Substitutions in a nanobody designed against a parabasalid acylphosphatase-like protein

The target was an acylphosphatase-like domain-containing protein from Parabasalia: MSATAYFTFHGHVQYAMFRQTIMRGAIKRGIEAGATNCTDDKNKVIATFRGDRAKIDDLVKTIGSGEVLNSWKAQVTSYEENKEGKAIEEHEVTNQNVDTIKWPGEVEIYIC

The starting nanobody, numbered sequentially rather than by an antibody scheme, was: EVQLVESGGGLVQAGGSLRLSCVASGITSLPEFLAWYRQPPGNERDWVATILGDEPFYADSVKGRFTVSRDNAKNTLYLQMNSLEPEDTATYYCWDYEEDIWGQGTLVTVSS

A model of the two together, with the target as the first chain:
């Protein structure tokens, strides 16, 4: 059964390839995702996931583990699930555009 | 309008060194997120190095040979290229990630 879930991630999550890291994790699990940098807080990213709830929970637990996520040192310090959020197509970065965005470098992603 | 101008390219023998400069104008301070890319003849543009604030990141192919740095007083990004190889032959561009602005490029030719 497909679910839609909204999350806020806090930490070293802007300027760290974090949104790309989320998208790669989502693609690997066959779930849809979107993520947006919050302009009012450089330590805050909002995200929307759609797909199998168990796979969404697995990705979010992995992202939110407190471990360093990638070679740009992205790291989540806390997160919460929100009751509402943006539709995936309204996000800055999505499964559909992650490969067409000009990123400021290459990233080694450590999460599975 | 931010404008980026590269210089310092030229013809050099394998094993030699060059220092590239990228001068930024139309701004009050040098952007946080600056990168060097290169386009070998007949190929796509490849990432070389990025500097985020003062923290550098390098492509594996140049690690240990190239050094990216910034001089905020001169609004200038540098790329010191040592131990040059013929495979380093390319047009080198600087890129302001946040504004999505490229310089015109400076040609580096490394002869064997």
């Amino acid at each position: 059964m497909s679910a839609t879930a909204y999350f806020t991630f806090h930490g070293h999550v802007q300027y760290a390839m974090f949104r790309q890291t989320i998208m790669r994790g989502a693609i690997k699990r066959g779930i849809e995702a979107g993520a947006t940098n919050c302009t009012d807080d450089k330590n805050k990213v909002i995200a929307t996931f759609r797909g199998d709830r168990a796979k969404i929970d697995d990705l979010v637990k992995t992202i939110g583990s407190g471990e360093v996520l990638n070679s740009w040192k992205a790291q989540v310090t806390s997160y919460e699930e929100n009751k509402e959020g943006k539709a995936i197509e309204e996000h800055e970065v999505t499964n559909q555009n992650v490969d067409t965005i000009k990123w400021p470098g290459e990233v080694e992603i450590y999460i599975c | 309008e931010v404008q980026l101008v590269e210089s310092g390219g030229g013809l050099v023998q394998a094993g030699g060194s060059l220092r590239l400069s990228c001068v930024a104008s139309g701004i009050t301070s040098l952007p946080e997120f600056l990168a060097w890319y290169r386009q070998p003849p007949g190929n796509e543009r490849d990432w070389v190095a990025t500097i985020l604030g003062d923290e550098p990141f390098y492509a594996d192919s140049v690690k240990g040979r190239f050094t990216v740095s910034r001089d905020n007083a001169k609004n200038t990004l540098y790329l010191q290229m040592n131990s040059l190889e013929p495979e380093d032959t390319a047009t080198y561009y600087c890129w302001d990630y946040e504004e999505d602005i490229w310089g015109q490029g400076t040609l580096v030719t490394v002869s064997s």

All structures and binding outcomes described here were computed, and none was measured.

In the first round, E55Q with D100E was compared with the parent sequence, and predicted binding favored the parent. The binder's Glu55 in CDR2 and Asp100 in CDR3 had formed salt bridges with the target's Lys73 and Lys102, respectively. Glutamine removed one charge and glutamate extended the other, but the variant could not be placed reliably, and the two effects could not be separated.

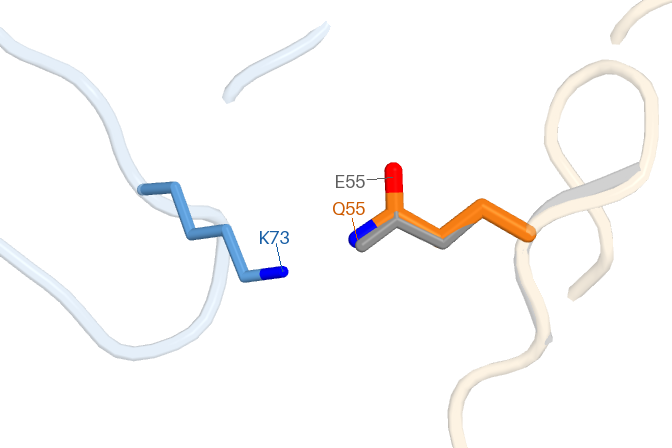
E55Q laid onto the parent's pose near target Lys73, with the old side chain gray, the new one orange and target residues blue. Here and below, any dashes link polar atoms that lie close in one sampled model; the discussion ignores those that don't recur across predictions.

With T50D and E55T, predicted affinity for the target decreased. Thr50 in CDR2 had rested against target Trp72 and hydrogen-bonded to the backbone of target Pro104. No dependable pose emerged; a carboxylate may have been unwelcome in these largely nonpolar surroundings, although the charge that paired with Lys73 was also gone.

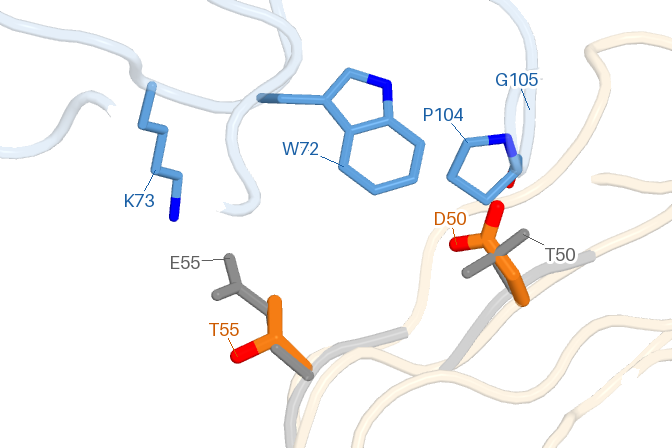
T50D and E55T laid onto the parent's pose, with target Trp72, Lys73, Pro104 and Gly105.

According to the prediction, W95F made the binder worse at holding the target. Trp95 in CDR3 had lain against the target's Lys102, Trp103 and Pro104. The variant's position was uncertain, but the smaller phenyl ring probably could not cover this loop as the indole had.

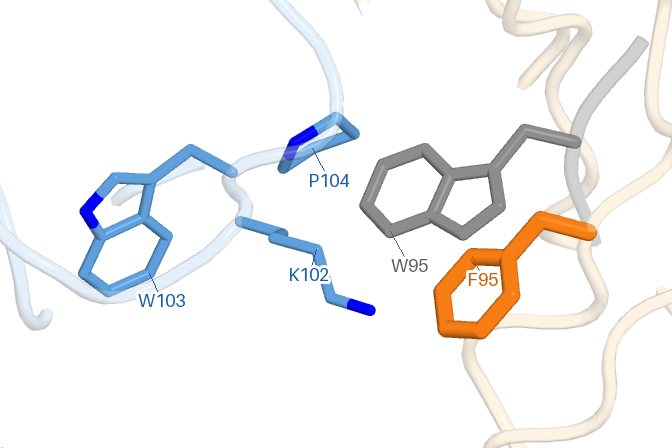
W95F with target Lys102, Trp103 and Pro104.

When T50W was made, binding was expected to be poorer. Tryptophan lacked the hydroxyl of Thr50 and was probably too bulky for the space between target Trp72 and Pro104, though no reliable pose was available to confirm this.

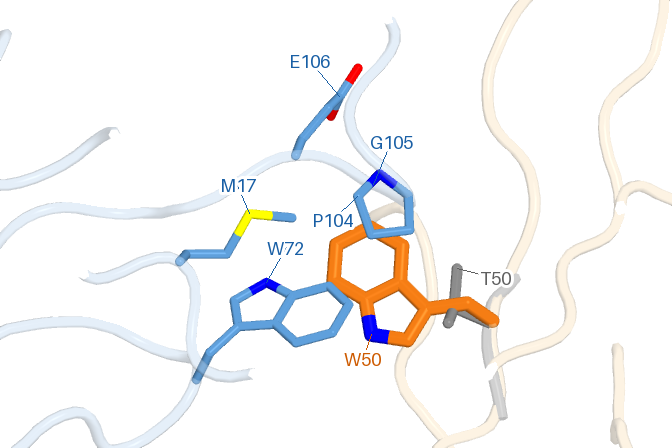
T50W laid onto the parent's pose, with target Met17, Trp72, Pro104, Gly105 and Glu106.

Put simply, F33Y was predicted to leave the binder sticking much as before. Tyrosine at this CDR1 position kept the phenylalanine's contacts with target Tyr15, Trp72 and Pro104 and added a hydrogen bond to the Tyr15 backbone. That bond may only have repaid the cost of taking a hydroxyl out of water, and the substitution was not retained.

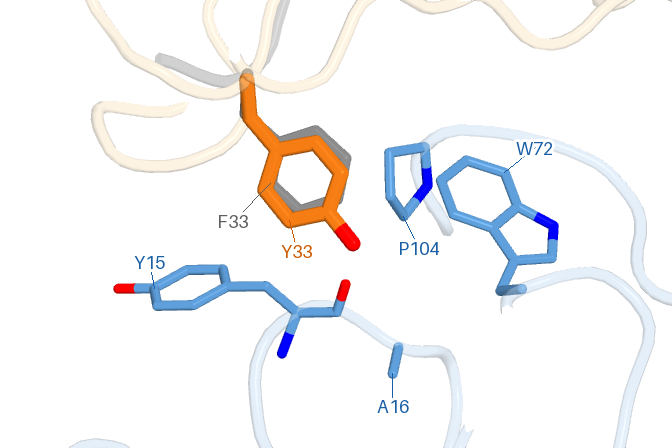
F33Y with target Tyr15, Ala16, Trp72 and Pro104.

The modelled complex bearing E55G and Y97Q was likely looser than that of the parent sequence, still the starting design. Glycine gave up the salt bridge to target Lys73, while glutamine replaced a CDR3 ring that had rested on target Pro104. Either loss could have mattered, and no convincing binding mode was found.

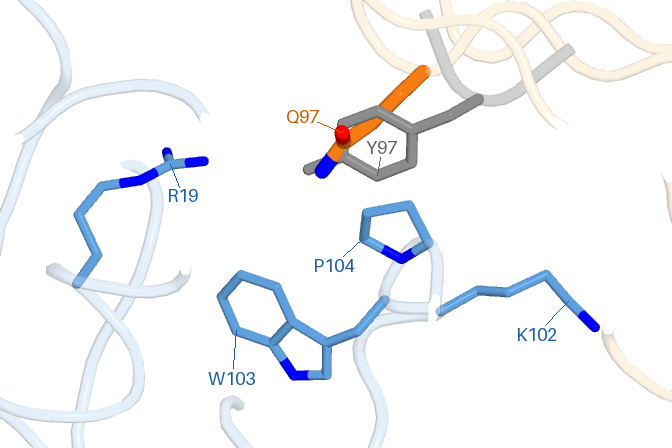
Y97Q with target Arg19, Lys102, Trp103 and Pro104.

When F33L with F57Y was set against the parent, the predicted advantage went to the variant, which became the new parent sequence. Leu33 kept only the contact with target Pro104, relinquishing Tyr15 and Trp72, while Tyr57 in CDR2 lay against Trp72 as phenylalanine had. The binder's framework Trp47 now reached Trp72, and its Asp100 packed against target Lys102. A smaller residue at position 33 may have let the surfaces settle together, but neither substitution was tested alone.

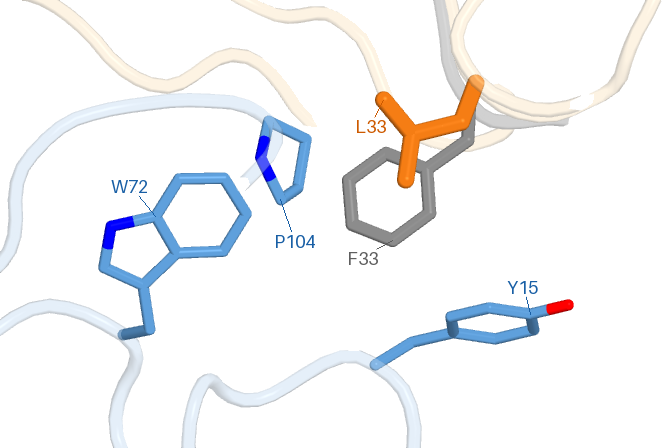
F33L with target Tyr15, Trp72 and Pro104.

The predicted affinity of the variant carrying Y57R and Y97H fell. Arg57 stayed against target Trp72 and hydrogen-bonded to its backbone, but brought a positive charge close to target Lys73. His97 still touched Pro104, and the binder's Trp47 gained a hydrogen bond to that proline's backbone. Charge repulsion or the smaller ring at position 97 may have outweighed the added bonds.

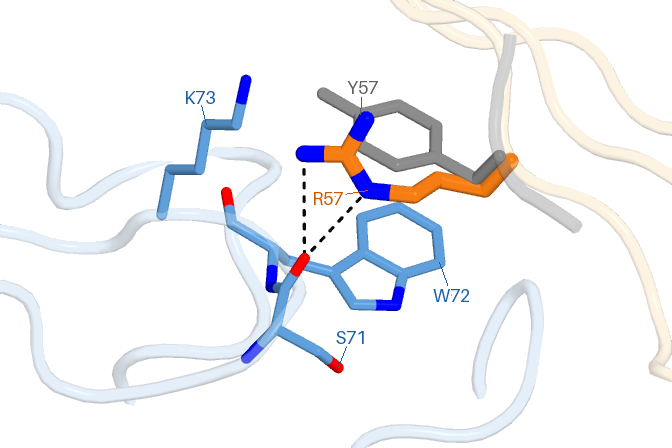
Y57R with target Ser71, Trp72 and Lys73.

L33E with E98M, according to the prediction, made the binder far worse at holding the target, and no credible pose remained. Glu98 in CDR3 had only grazed target Tyr15, whereas Leu33 had packed against Pro104. Placing a charge beside that nonpolar ring was a plausible cause, although the methionine could have contributed.

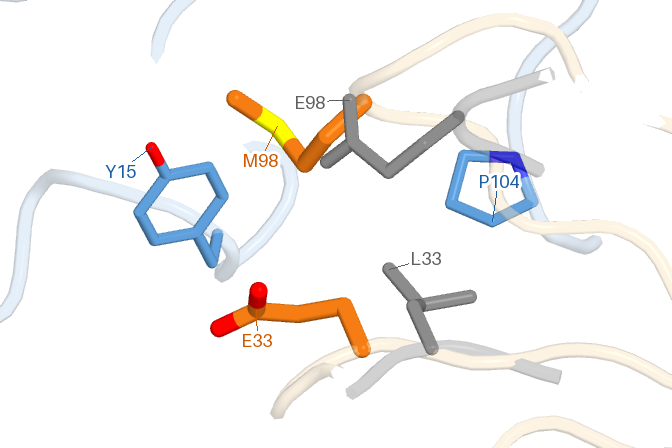
L33E and E98M with target Tyr15 and Pro104.

With D100E made alone, binding was expected to be much poorer. Asp100 had both packed against target Lys102 and formed a salt bridge with it. Glutamate preserved the charge and added only a methylene group, yet the variant could not be positioned with confidence. The contacts did not account for so large an effect.

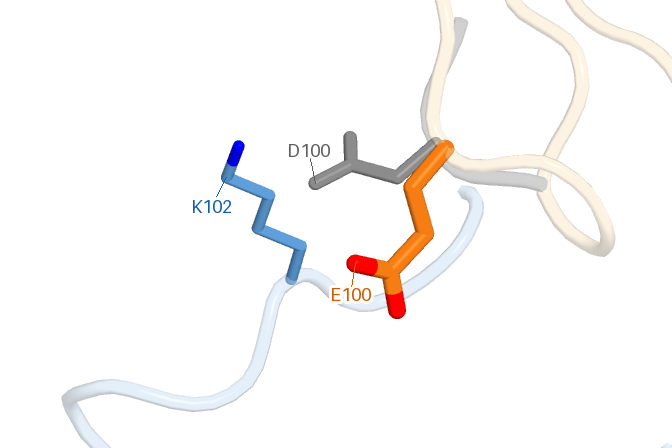
D100E laid onto the parent's pose, with target Lys102.

In plain terms, A35V was predicted to make the binder stick more tightly, and it was carried forward. Ala35 in CDR1 had made no consistent contact, whereas valine reached target Pro104, probably filling a small gap with its two additional methyl groups. The binder's Trp47 left Trp72 to pack against Pro104 and hydrogen-bond to its backbone, and framework Tyr37 met target Lys102. Asp100 lost its hold on that lysine, so the salt bridge appeared dispensable in this arrangement.

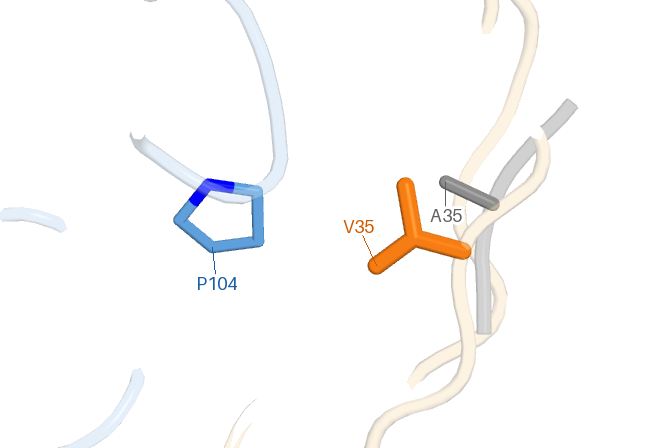
A35V with target Pro104.

The complex formed with T50V and W95R was predicted to be far looser than with the new parent sequence. Val50 touched target Trp72 and Pro104 but lost threonine's hydrogen bond, and Arg95 made no steady contact where tryptophan had spanned Lys102 to Pro104. The binder shifted, its Leu33 and Tyr37 lost their contacts, and its Asp60 approached the similarly charged target Glu106. The result agreed with the earlier single substitutions at positions 50 and 95, without showing which mattered more here.

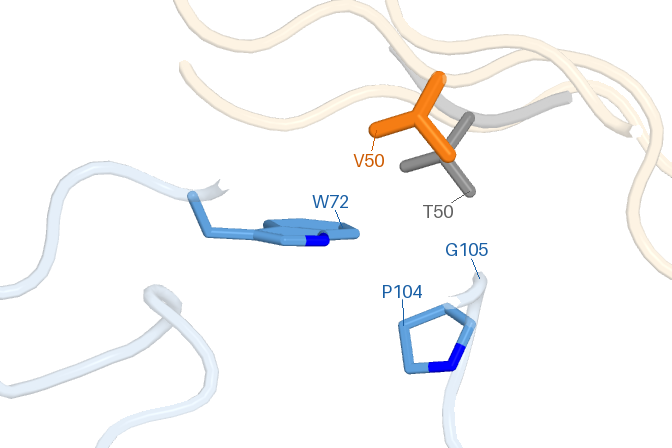
T50V with target Trp72, Pro104 and Gly105.

Y57N against the parent sequence was a tie in predicted binding, and the parent was kept. Asparagine still touched target Trp72, suggesting that an aromatic ring was unnecessary here. Other contacts were traded: the binder's Tyr97 gained a hydrogen bond to the Lys102 backbone and packing with Trp103, its Tyr37 released both residues, and its Trp47 exchanged packing on Pro104 for Trp72.

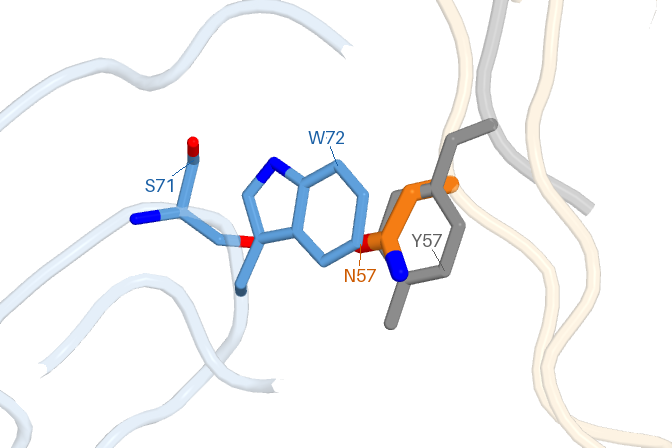
Y57N with target Ser71 and Trp72.

Computed affinity dropped sharply in the variant with L33F and V35W. In the parent, Leu33 had touched target Tyr15 and Pro104, and Val35 had shared the proline. No trustworthy pose was obtained. Because phenylalanine had been accommodated in the starting design, crowding by Trp35, alone or together with Phe33, was the likelier explanation.

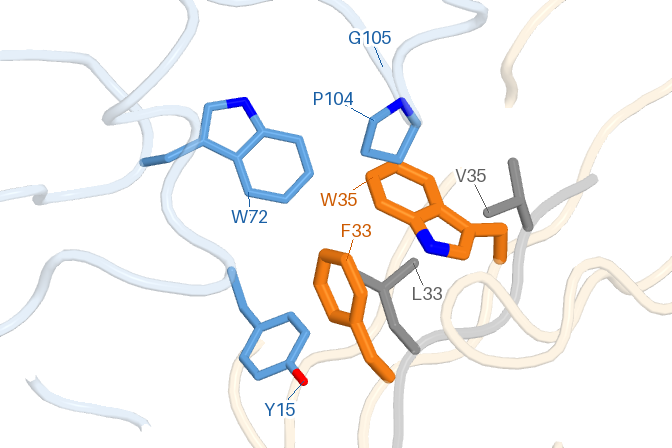
L33F and V35W with target Tyr15, Trp72, Pro104 and Gly105.

The prediction indicated that L52F made the binder worse at holding the target. Phenylalanine at this CDR2 position lay against target Tyr15, as leucine had. Although the binder's Tyr97 gained contact with Trp103, its Trp47 and Trp95 no longer packed on Pro104, and its Tyr37 left Lys102. The larger side chain may have disturbed the fit around that loop.

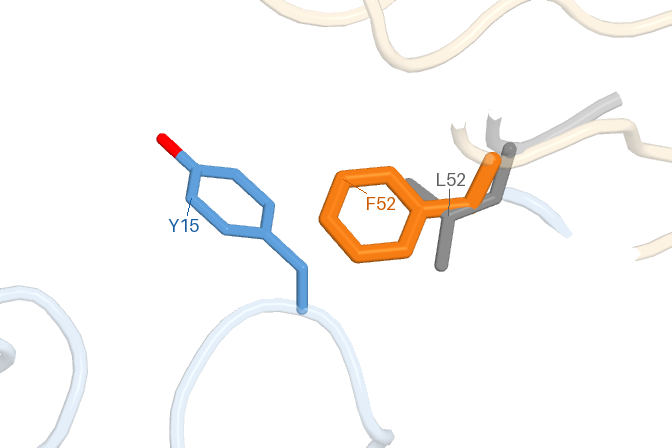
L52F with target Tyr15.

When L52Q and Y57W were made together, the expected binding was poorer. Gln52 replaced leucine's packing on target Tyr15 with a hydrogen bond to its backbone, and Trp57 merely brushed Ser71 and Trp72. Nonpolar contact thus diminished at both positions, and the new bond apparently did not compensate.

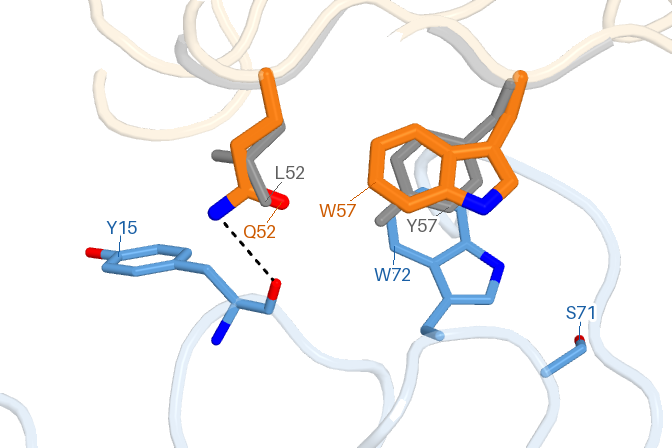
L52Q and Y57W with target Tyr15, Ser71 and Trp72.

Simply stated, L52W was predicted to make the binder stick less tightly. Tryptophan maintained contact with target Tyr15, but the binder's Tyr37 and Trp47 lost their hydrogen bonds to the backbone of Trp103 and Pro104, and Tyr37 left Lys102. Similar shifts, including gains by Trp47 and Tyr97, had accompanied the neutral Y57N, so the contacts explained the decline only partly. As with phenylalanine, extra bulk seemed unhelpful.

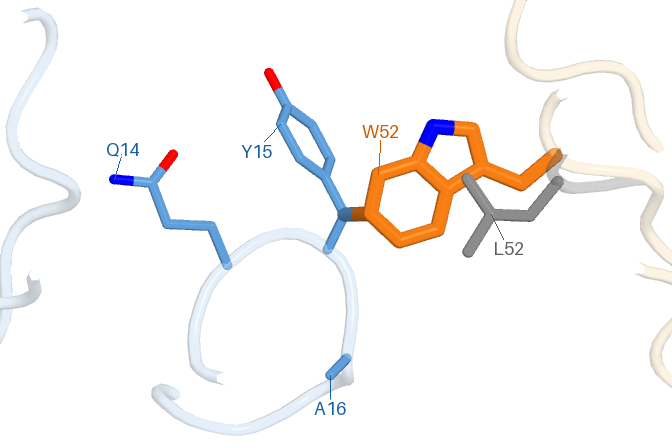
L52W with target Gln14, Tyr15 and Ala16.

The modelled complex bearing Y57K was likely tighter than that of the parent, and the substitution was retained. Lysine still packed against target Trp72, where its hydrocarbon stem and positive charge could both suit an indole ring, and it did not show the close approach to Lys73 seen with arginine. The binder's Leu52 moved from Tyr15 to Trp72, and its framework Arg45 reached Lys102. However, Thr50 lost its packing on Trp72, Trp95 left Pro104 and Asp60 neared target Glu106, so the source of the gain remained uncertain.

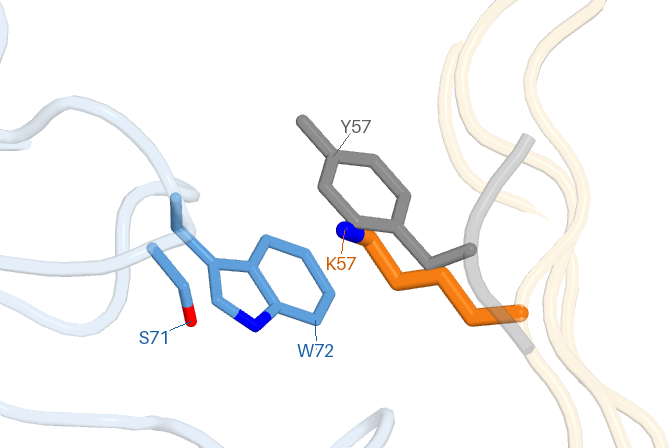
Y57K with target Ser71 and Trp72.

This variant, carrying F33L, A35V and Y57K, was the best design overall. Its predicted binding was far better than that of the starting design, although its interface was modelled with only moderate confidence. Its sequence was: EVQLVESGGGLVQAGGSLRLSCVASGITSLPELLVWYRQPPGNERDWVATILGDEPKYADSVKGRFTVSRDNAKNTLYLQMNSLEPEDTATYYCWDYEEDIWGQGTLVTVSS

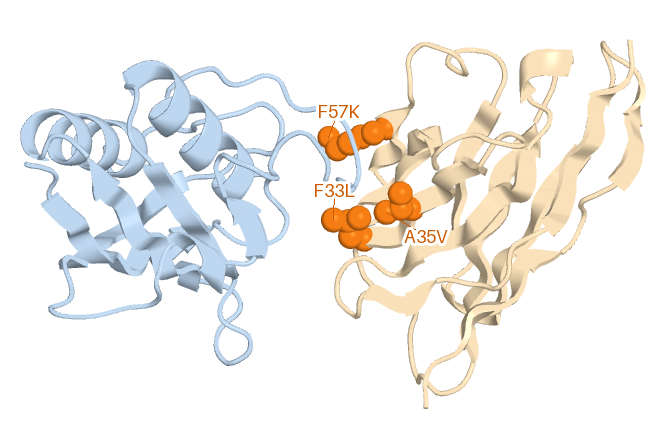
The whole final complex, with the target pale blue, the binder pale orange and the side chains that differ from the start as orange spheres.

Taken together, the predictions favored a binder that enclosed the target loop from Lys102 to Glu106, especially Pro104. Modest aliphatic side chains, Leu33 and Val35, met the proline, while Tyr37, Trp47 and Thr50 hydrogen-bonded to the loop's backbone. Target Lys102 was flanked by the binder's Tyr37, Arg45, Trp95 and Trp102. Target Trp72 was best served by leucine at position 52 and lysine at 57. In CDR3, Tyr97 and Glu98 covered target Tyr15, the former also touching Pro104 and hydrogen-bonding to Arg19, and the latter forming a salt bridge with Lys42.

The predictions disfavored large rings at positions 50 and 52, replacement of Trp95, and lengthening of Asp100. Evidence from paired substitutions alone also argued against tryptophan at 35, acidic residues at 33 or 50, and replacement of Glu55 or Tyr97. Overall, a close fit around Pro104 appeared to count for more than added bulk or an extra hydrogen bond.